# Reshaping a Nanobody Interface on ParE

The target is the plasmid stabilization system protein ParE from Gammaproteobacteria, or possibly one domain of it. ParE proteins are best known as the toxin half of toxin–antitoxin pairs.

Target sequence: MRLKFTHESFNDLVRLREFIAEKNPSAAEKYARKLMSTIQNLIINPELGKILDEKPDVRELVAGNYIVRYSLRGDIIYILKVWHGKEYR

The binder is a nanobody, a single antibody domain that usually grips its target with three loops, CDR1 to CDR3.

Starting design: QVKLEESGGGLVQAGGSLRLSCAASGSTSSIAFMGWFRQAPGKEREFVADIYWSDGSTYYADSVKGRFTIYRDNYKNTVYLQMNSLKPEDTAVYYCNASNIEYLKRYWGQGTQVTVSS

Folding the sequences together gives this model.
């Protein structure tokens, strides 16, 4: 399995990092490493996230305080959207 | 960690062309997107174009589609922006941008001025 990021999901990840970095740059680096490690675990465990009721080809993984929305298409894991649990649902 | 060097800016008359280039050095193994933003005086920095590095897919802002072409050197961490049919509203500082997926960080060049006179 291979990971691919959309523009939206990558912009989400950077935005979330930058929000943390305004107060604490080293915390932002730890966020980046931890979140990417959790996302990369999907390569080994692609069905770890729960299937959405309304979009059966879309899954959501809870990663600490963050939600990662993704889909599986052949051997590619598409990361579609990432947000903090206190943002939009 | 990632250093970006832009070149190719200048003064050009409306309808003219310029080519910008940007070379990335340093920690370049995890580049996800590489491309260009621009900022006109008194305005916010806006997206222009970029390339998704793993598959070469290109993306453009609506304001530049059909006029600007982004492409890369397959052997270098270098991106080019061919700007044709330039308009006065294209006048801005153009910033090279590289996004690193490992650190979830954007890196910026120093900027190169593009001025389009009527």
């Amino acid at each position: 399995m291979r990971l691919k990021f959309t523009h939206e999901s990558f912009n989400d990840l950077v935005r979330l990092r930058e929000f943390i970095a305004e107060k604490n740059p080293s915390a932002a680096e730890k966020y980046a490493r931890k979140l990417m490690s959790t996302i990369q675990n999907l390569i080994i465990n692609p069905e770890l996230g729960k299937i959405l009721d309304e979009k059966p080809d879309v899954r959501e993984l809870v990663a600490g305080n963050y939600i990662v929305r993704y889909s599986l298409r052949g051997d590619i894991i598409y990361i579609l959207k990432v947000w903090h649990g206190k943002e939009y649902r | 960690q990632v250093k970006l060097e832009e070149s190719g800016g200048g003064l050009v008359q409306a309808g003219g062309s310029l080519r910008l280039s940007c070379a990335a050095s340093g920690s370049t193994s995890s580049i996800a997107f590489m491309g260009w933003f621009r900022q006109a005086p008194g305005k916010e920095r806006e997206f222009v174009a970029d390339i998704y590095w793993s598959d070469g897919s290109t993306y453009y802002a609506d304001s530049v589609k059909g006029r600007f072409t982004i492409y890369r050197d397959n052997y270098k961490n270098t991106v080019y922006l061919q700007m044709n049919s330039l308009k006065p509203e294209d006048t801005a500082v153009y910033y090279c941008n590289a996004s690193n997926i490992e650190y979830l960080k954007r890196y910026w060049g120093q900027g190169t001025q593009v001025t389009v006179s009527s």

Residues are numbered sequentially along each chain as shown, not by an antibody scheme.

The starting design sits across a target strand (Leu3 to Phe5), the helix that follows (His7 to Arg17) and part of a second helix around Tyr31 to Met36. From CDR1, Phe33 rests against the target's His7 and Phe10. In CDR2, Tyr52 and Asp55 engage Lys4, while Asp50 hydrogen-bonds to His7. CDR3 covers the greasier ground: Leu104 lies among Phe10, Leu13, Arg17, Ala32 and Met36, with Ile101 close by.

Each design below is compared with the reference, meaning the best design so far. All structures and outcomes here are computed; no experiment has tested them.

## Tyr59 to Gln

Tyr59, in CDR2, lies against the target's His7. Can a polar, non-aromatic glutamine take its place?

Prediction: the change is computed to be neutral, so the reference stays as it was. Gln59 only grazes His7. Nearby, the binder's Arg106 gains Phe10 but loses Val14, and Ala32 of the binder leaves Phe10. Perhaps the tyrosine's contact contributes little in this setting.

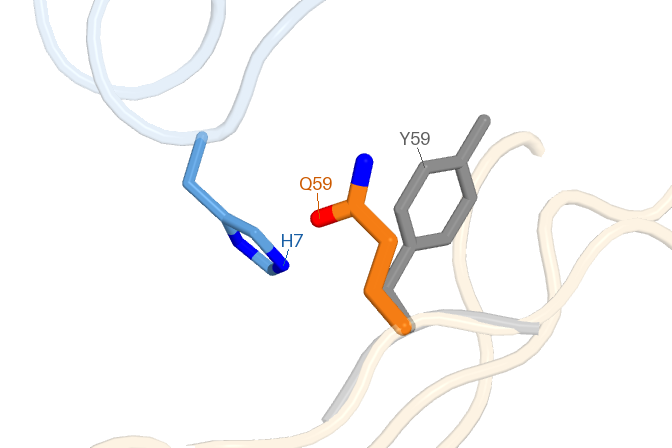
Tyr59 to Gln near the target's His7, with the old side chain in gray, the new one in orange and the target in blue; the old binder is laid onto the new pose. The close-ups each come from a single predicted structure, whose polar contacts are dashed; the discussion ignores those that don't recur across predictions.

## Tyr103 to Arg

Tyr103, in CDR3, makes a hydrogen bond from its backbone to the target's Arg17. What happens if its side chain becomes a long, positively charged one?

Prediction: a gain, and this design becomes the new reference. The backbone hydrogen bond survives, and Arg103 adds a salt bridge with the target's Glu29. That pairing of opposite charges is a likely reason for the gain, though Arg103 also sits near the like-charged Arg17.

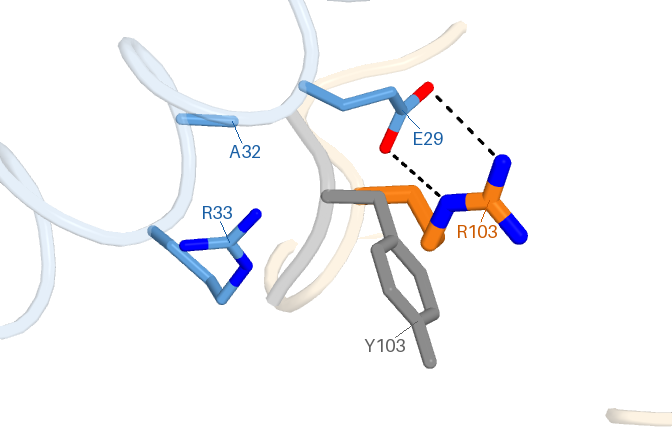
Tyr103 to Arg, shown with the target's Glu29, Ala32 and Arg33.

## Phe33 to Ser

Phe33, in CDR1, touches the target's Thr6, His7 and Phe10. Can a small, polar serine hold this spot?

Prediction: this is expected to destabilize the complex strongly, and the reference is kept. Ser33 has no lasting contact with the target, although the binder's Arg106 now reaches Phe10. The likely reason is the loss of a large aromatic surface that serine cannot replace.

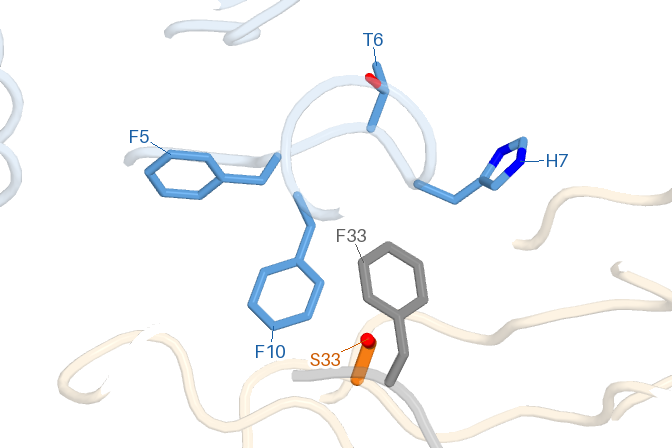
Phe33 to Ser, shown with the target's Phe5, Thr6, His7 and Phe10.

## Leu104 to Glu

Leu104, in CDR3, nestles among Leu13, Arg17, Tyr31, Ala32 and Met36 of the target. Would a negatively charged glutamate work here, given that Arg17 is close?

Prediction: a large loss; the reference does not change. The model gives no reliable placement for this design, so its new contacts cannot be read. One plausible reason is that a charged group is poorly suited to a largely hydrophobic site, even with an arginine at its edge.

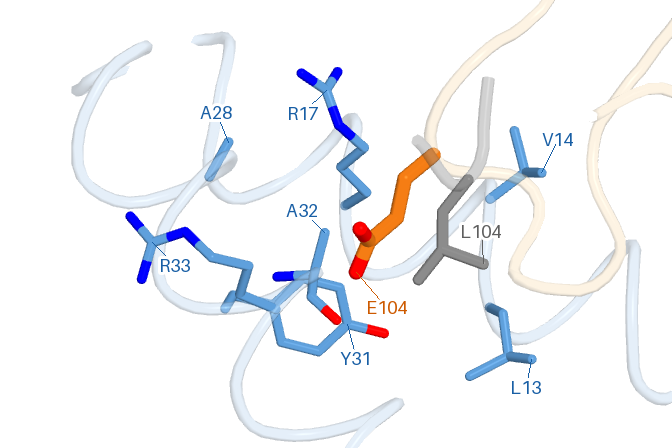
Leu104 to Glu, laid onto the earlier design's pose, with the target's Leu13, Val14, Arg17, Ala28, Tyr31, Ala32 and Arg33.

## Tyr52 to Ser and Tyr59 to Leu

Two CDR2 residues change together. Tyr52 covers the target's Lys4 and Phe5, and its side chain hydrogen-bonds to the backbone of Phe5. Tyr59 has no steady target contact in this reference. Does the pair of changes help or hurt?

Prediction: the combination is computed to be highly unfavorable, and the reference stands. Ser52 loses Lys4 and Phe5 and merely brushes His7, while Leu59 now rests on His7. Phe33 also loses Thr6. The missing Tyr52 contacts may be to blame, but this design cannot separate the two changes.

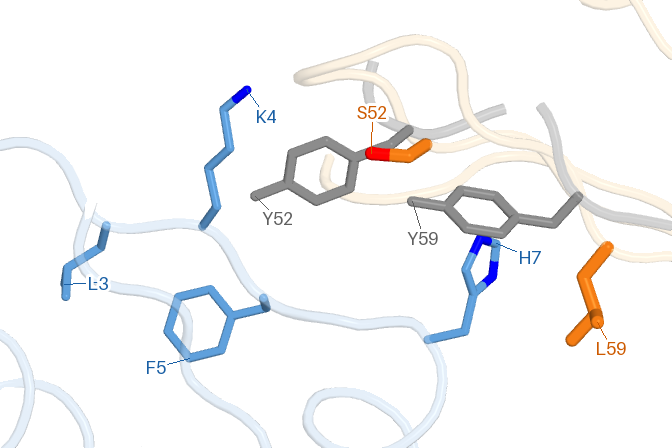
Tyr52 to Ser and Tyr59 to Leu, shown with the target's Leu3, Lys4, Phe5 and His7.

## Asn100 to Asp

Asn100, in CDR3, makes only marginal contact with the target's Phe10. Aspartate is almost the same size but carries a negative charge. Does that matter at the rim?

Prediction: the change is expected to stabilize the complex, and it is carried forward into a new reference. Asp100 touches Phe10 no more than asparagine did. Arg106 gains Phe10, while Arg103 loses its salt bridge with Glu29. These contacts do not clearly explain the gain.

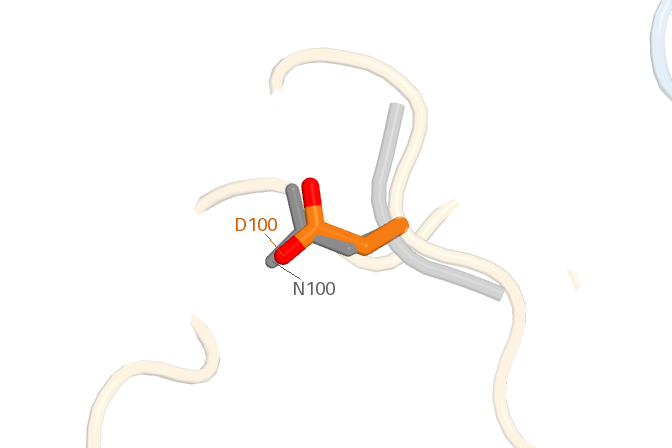
Asn100 to Asp, with no target residue close enough to be drawn.

## Leu104 to Phe and Arg106 to Tyr

Both changes fall in CDR3. Leu104 contacts the target's Leu13, Arg17, Tyr31 and Ala32; Arg106 lies on Phe10 and hydrogen-bonds to Asn11. What do two aromatic side chains do here?

Prediction: together they are computed to be favorable, and both enter the new reference. Phe104 keeps all of leucine's contacts and adds Leu35 and Met36. Tyr106 keeps Phe10 and the Asn11 hydrogen bond and adds Val14. Broader hydrophobic contact is a reasonable explanation, but the gain belongs to the pair, not to either change alone.

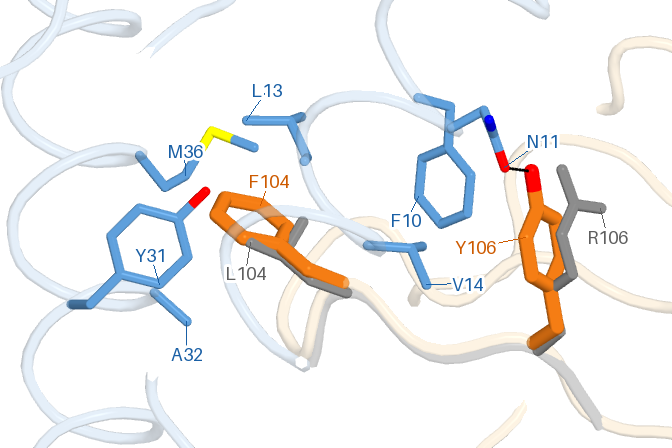
Leu104 to Phe and Arg106 to Tyr, shown with the target's Phe10, Asn11, Leu13, Val14, Tyr31, Ala32 and Met36.

## Tyr52 to Val

Tyr52 lies over the target's Lys4, with its side chain hydrogen-bonded to the backbone of Phe5. Is a compact hydrophobic valine enough?

Prediction: a loss, so the reference remains. Val52 meets only the fringe of His7, and its neighbors Ser57 and Tyr59 lose their hydrogen bonds to Lys4. Phe33 picks up Phe10. Valine probably falls short because it is smaller and cannot form a side-chain hydrogen bond.

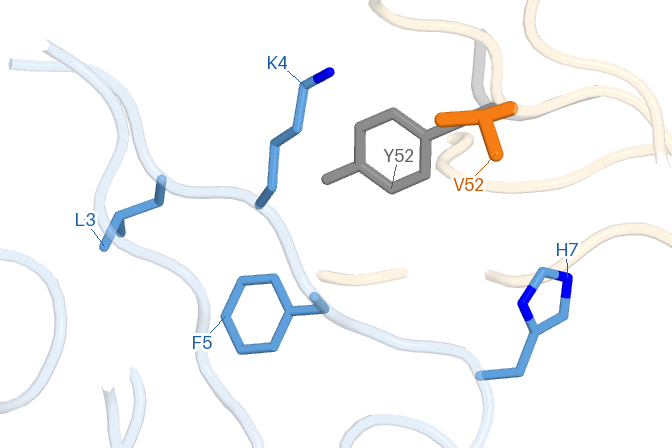
Tyr52 to Val, shown with the target's Leu3, Lys4, Phe5 and His7.

## Phe33 to Asn and Ser99 to Asn

Here CDR1 and CDR3 change at once. Phe33 touches the target's Phe5, Thr6 and His7, and Ser99 sits against Phe10. Could two polar asparagines serve instead?

Prediction: the pair is expected to be severely destabilizing, and the reference is retained. No trustworthy pose emerges, so there are no new contacts to interpret. Losing the aromatic ring at position 33 may contribute, but the share owed to each change is unknown.

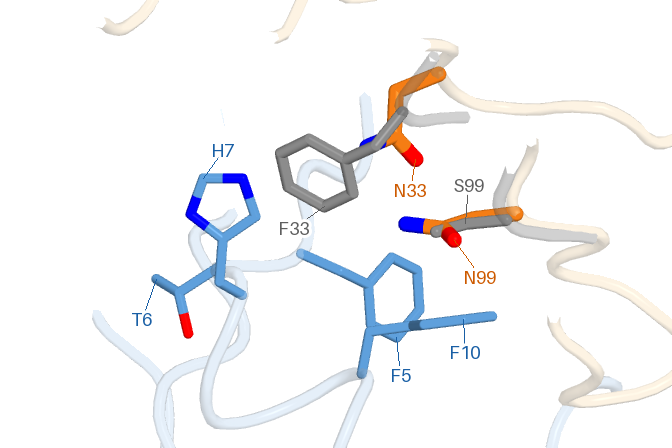
Phe33 to Asn and Ser99 to Asn, shown with the target's Phe5, Thr6, His7 and Phe10.

## Tyr52 to Asn and Phe104 to Ile

Tyr52 holds Lys4 and the backbone of Phe5; Phe104 spans Leu13, Arg17, Tyr31, Ala32, Leu35 and Met36 of the target. How do a smaller polar residue and a smaller hydrophobic one compare?

Prediction: another large loss, with no change to the reference. Asn52 barely meets Lys4. Ile104 keeps Leu13, Ala32 and Met36, gains Val14 and forms a backbone hydrogen bond to Arg17, but misses Tyr31 and Leu35. Phe33 loses Thr6 and His7, and Tyr59 loses its hydrogen bond to Lys4. Reduced contact at both sites is a likely factor, in unknown proportions.

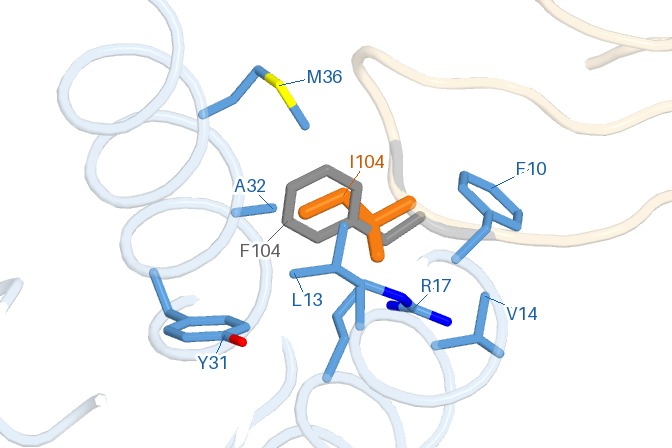
Phe104 to Ile, shown with the target's Phe10, Leu13, Val14, Arg17, Tyr31, Ala32 and Met36.

## Tyr106 to Ile

Tyr106, in CDR3, covers the target's Phe10 and Val14 and hydrogen-bonds to Asn11. Is its hydrophobic contact sufficient without the hydroxyl group?

Prediction: isoleucine is computed to be unfavorable, and the reference holds. Ile106 still meets Phe10 and Val14, but the hydrogen bond to Asn11 is gone. Isoleucine cannot form such a bond through its side chain, which probably accounts for the loss.

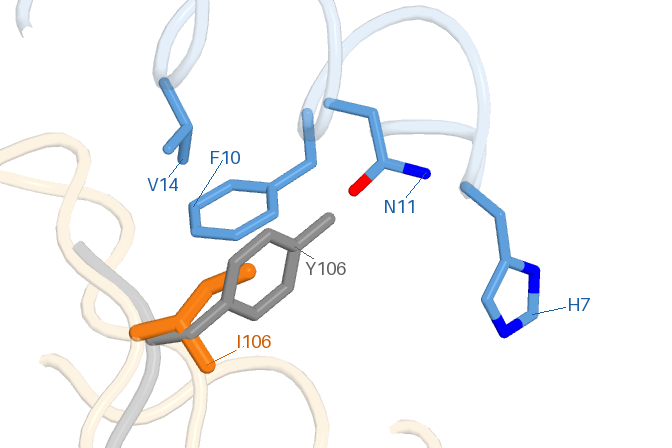
Tyr106 to Ile, shown with the target's His7, Phe10, Asn11 and Val14.

## Phe33 to Ile

Phe33 still touches the target's Phe5, Thr6 and His7. Isoleucine is hydrophobic too, but it has no ring. Is greasiness alone enough?

Prediction: a large predicted loss leaves the reference in place. Ile33 finds no steady contact. Asp55 gains a salt bridge with the target's Arg2, while Tyr59 loses its hydrogen bond to Lys4. The site seems to need the reach of an aromatic ring, not just a hydrophobic side chain.

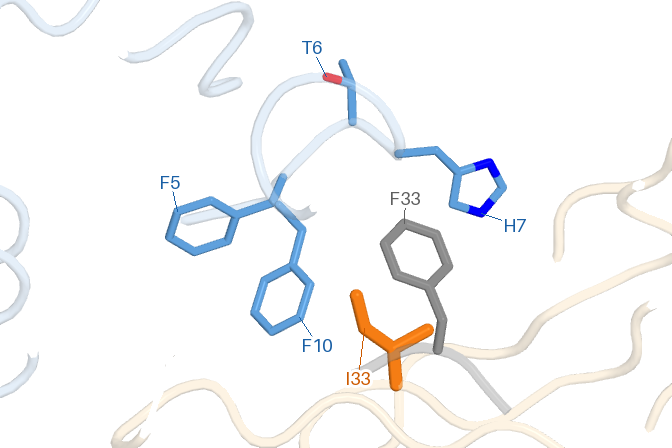
Phe33 to Ile, shown with the target's Phe5, Thr6, His7 and Phe10.

## Tyr106 to Val

Tyr106 again starts with Phe10, Val14 and the hydrogen bond to Asn11. How does valine, smaller still than isoleucine, fare?

Prediction: the change is expected to weaken the complex, so the reference is unchanged. Val106 retains only Phe10, and the binder's Ile101 loses Met36. Less surface and no side-chain hydrogen bond offer a likely reason.

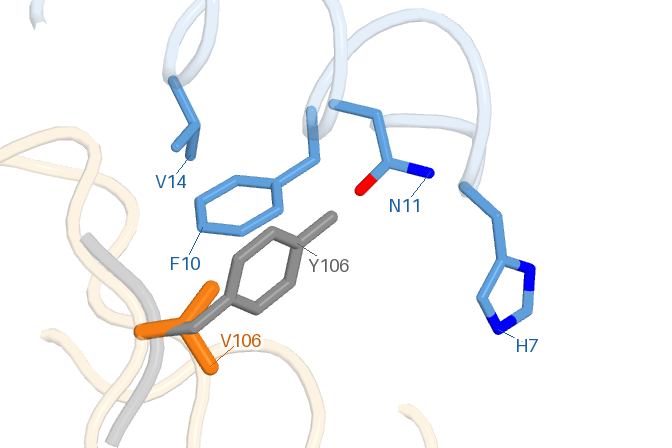
Tyr106 to Val, shown with the target's His7, Phe10, Asn11 and Val14.

## Ser99 to Ala

Ser99, in CDR3, rests against the target's Phe10. Alanine is much the same size but lacks the hydroxyl group. Does so small a change register?

Prediction: it is computed to be strongly unfavorable, and the reference persists. Ala99 still touches Phe10, so its own contact does not explain the result. Elsewhere, Phe33 trades Thr6 and His7 for Phe10, Asp50 loses its hydrogen bond to His7, Asp55 gains a salt bridge with Arg2, and Tyr106 gains a hydrogen bond to the backbone of His7. The lost contacts may matter, but the cause is unclear.

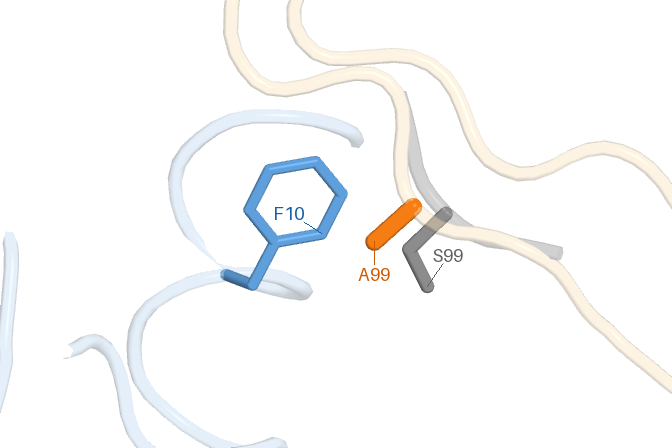
Ser99 to Ala, shown with the target's Phe10.

## Tyr52 to Asp

Tyr52 covers Lys4 and hydrogen-bonds to the backbone of Phe5. Could an aspartate do better by pairing its charge with the lysine?

Prediction: a loss, and the reference is not replaced. Asp52 does form a salt bridge with Lys4, but the hydrogen bond to Phe5 disappears, as do those from Ser57 and Tyr59 to Lys4. The new charge pair apparently does not make up for what is lost.

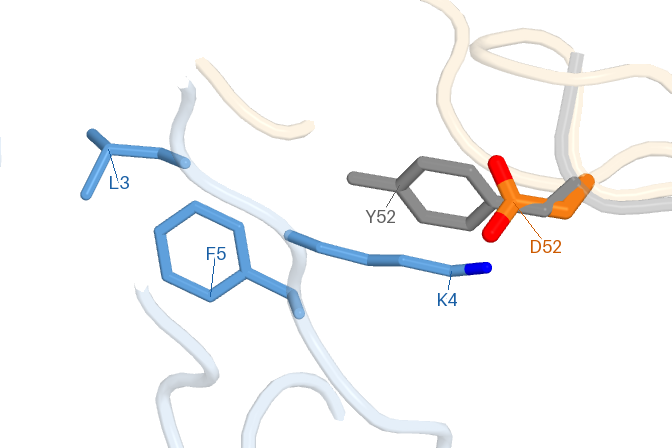
Tyr52 to Asp, shown with the target's Leu3, Lys4 and Phe5.

## Ser99 to Tyr

Ser99 makes a small contact with the target's Phe10. Would a large aromatic side chain make more of it?

Prediction: this change is expected to be highly destabilizing, and the reference stays. The model offers no dependable pose, so the contacts cannot be judged. Tyrosine's bulk may simply not fit where serine does.

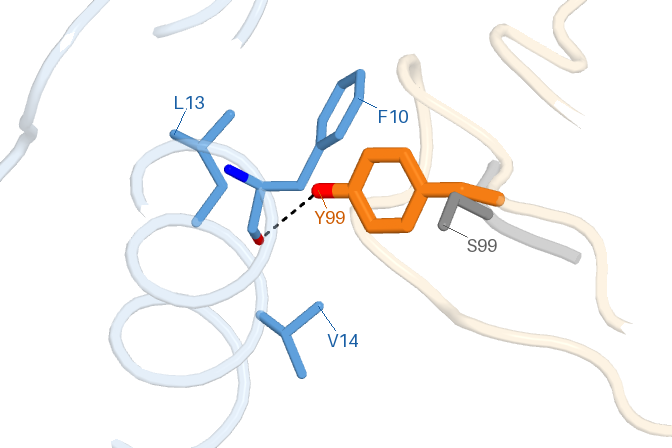
Ser99 to Tyr, shown with the target's Phe10, Leu13 and Val14.

## The final design

The best design carries four changes, all in CDR3: Asn100 to Asp, Tyr103 to Arg, Leu104 to Phe and Arg106 to Tyr. Its predicted gain over the starting design is large, and its modelled interface is confident.

Final design: QVKLEESGGGLVQAGGSLRLSCAASGSTSSIAFMGWFRQAPGKEREFVADIYWSDGSTYYADSVKGRFTIYRDNYKNTVYLQMNSLKPEDTAVYYCNASDIERFKYYWGQGTQVTVSS

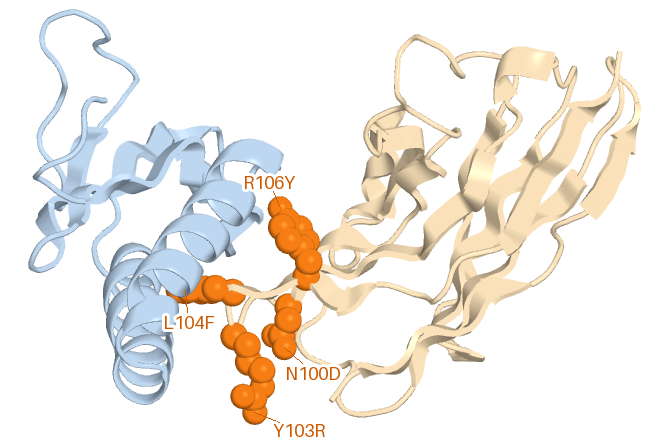
The whole final complex, with the target in pale blue, the binder in pale orange and the side chains that differ from the start as orange spheres.

## What this target wants from a binder

The predictions favor an aromatic anchor at each end of the interface. At position 33, phenylalanine suits Phe5, Thr6 and His7; serine and isoleucine each bring a large predicted loss, and asparagine fails in a pair. At position 104, a hydrophobic side chain suits the ground between the two helices. Glutamate fares badly there, while phenylalanine gains alongside Tyr106.

Tyrosine is favored at positions 52 and 106, where it combines surface with a hydrogen bond. At 52, neither valine nor a charge-pairing aspartate replaces it. At 106, isoleucine and valine both fall short.

Position 99 is best left as serine: alanine and tyrosine are both strongly unfavorable, for reasons the contacts only partly suggest. Arg103 and Asp100 are favorable at the rim, but their benefit is harder to explain, since the salt bridge from Arg103 to Glu29 does not persist. Position 59 tolerated glutamine in the starting design, though it was not tested alone later.

Above all, the predictions advise against shrinking the aromatic anchors, placing a negative charge among the hydrophobic helix residues, or giving up Tyr52 for a single salt bridge.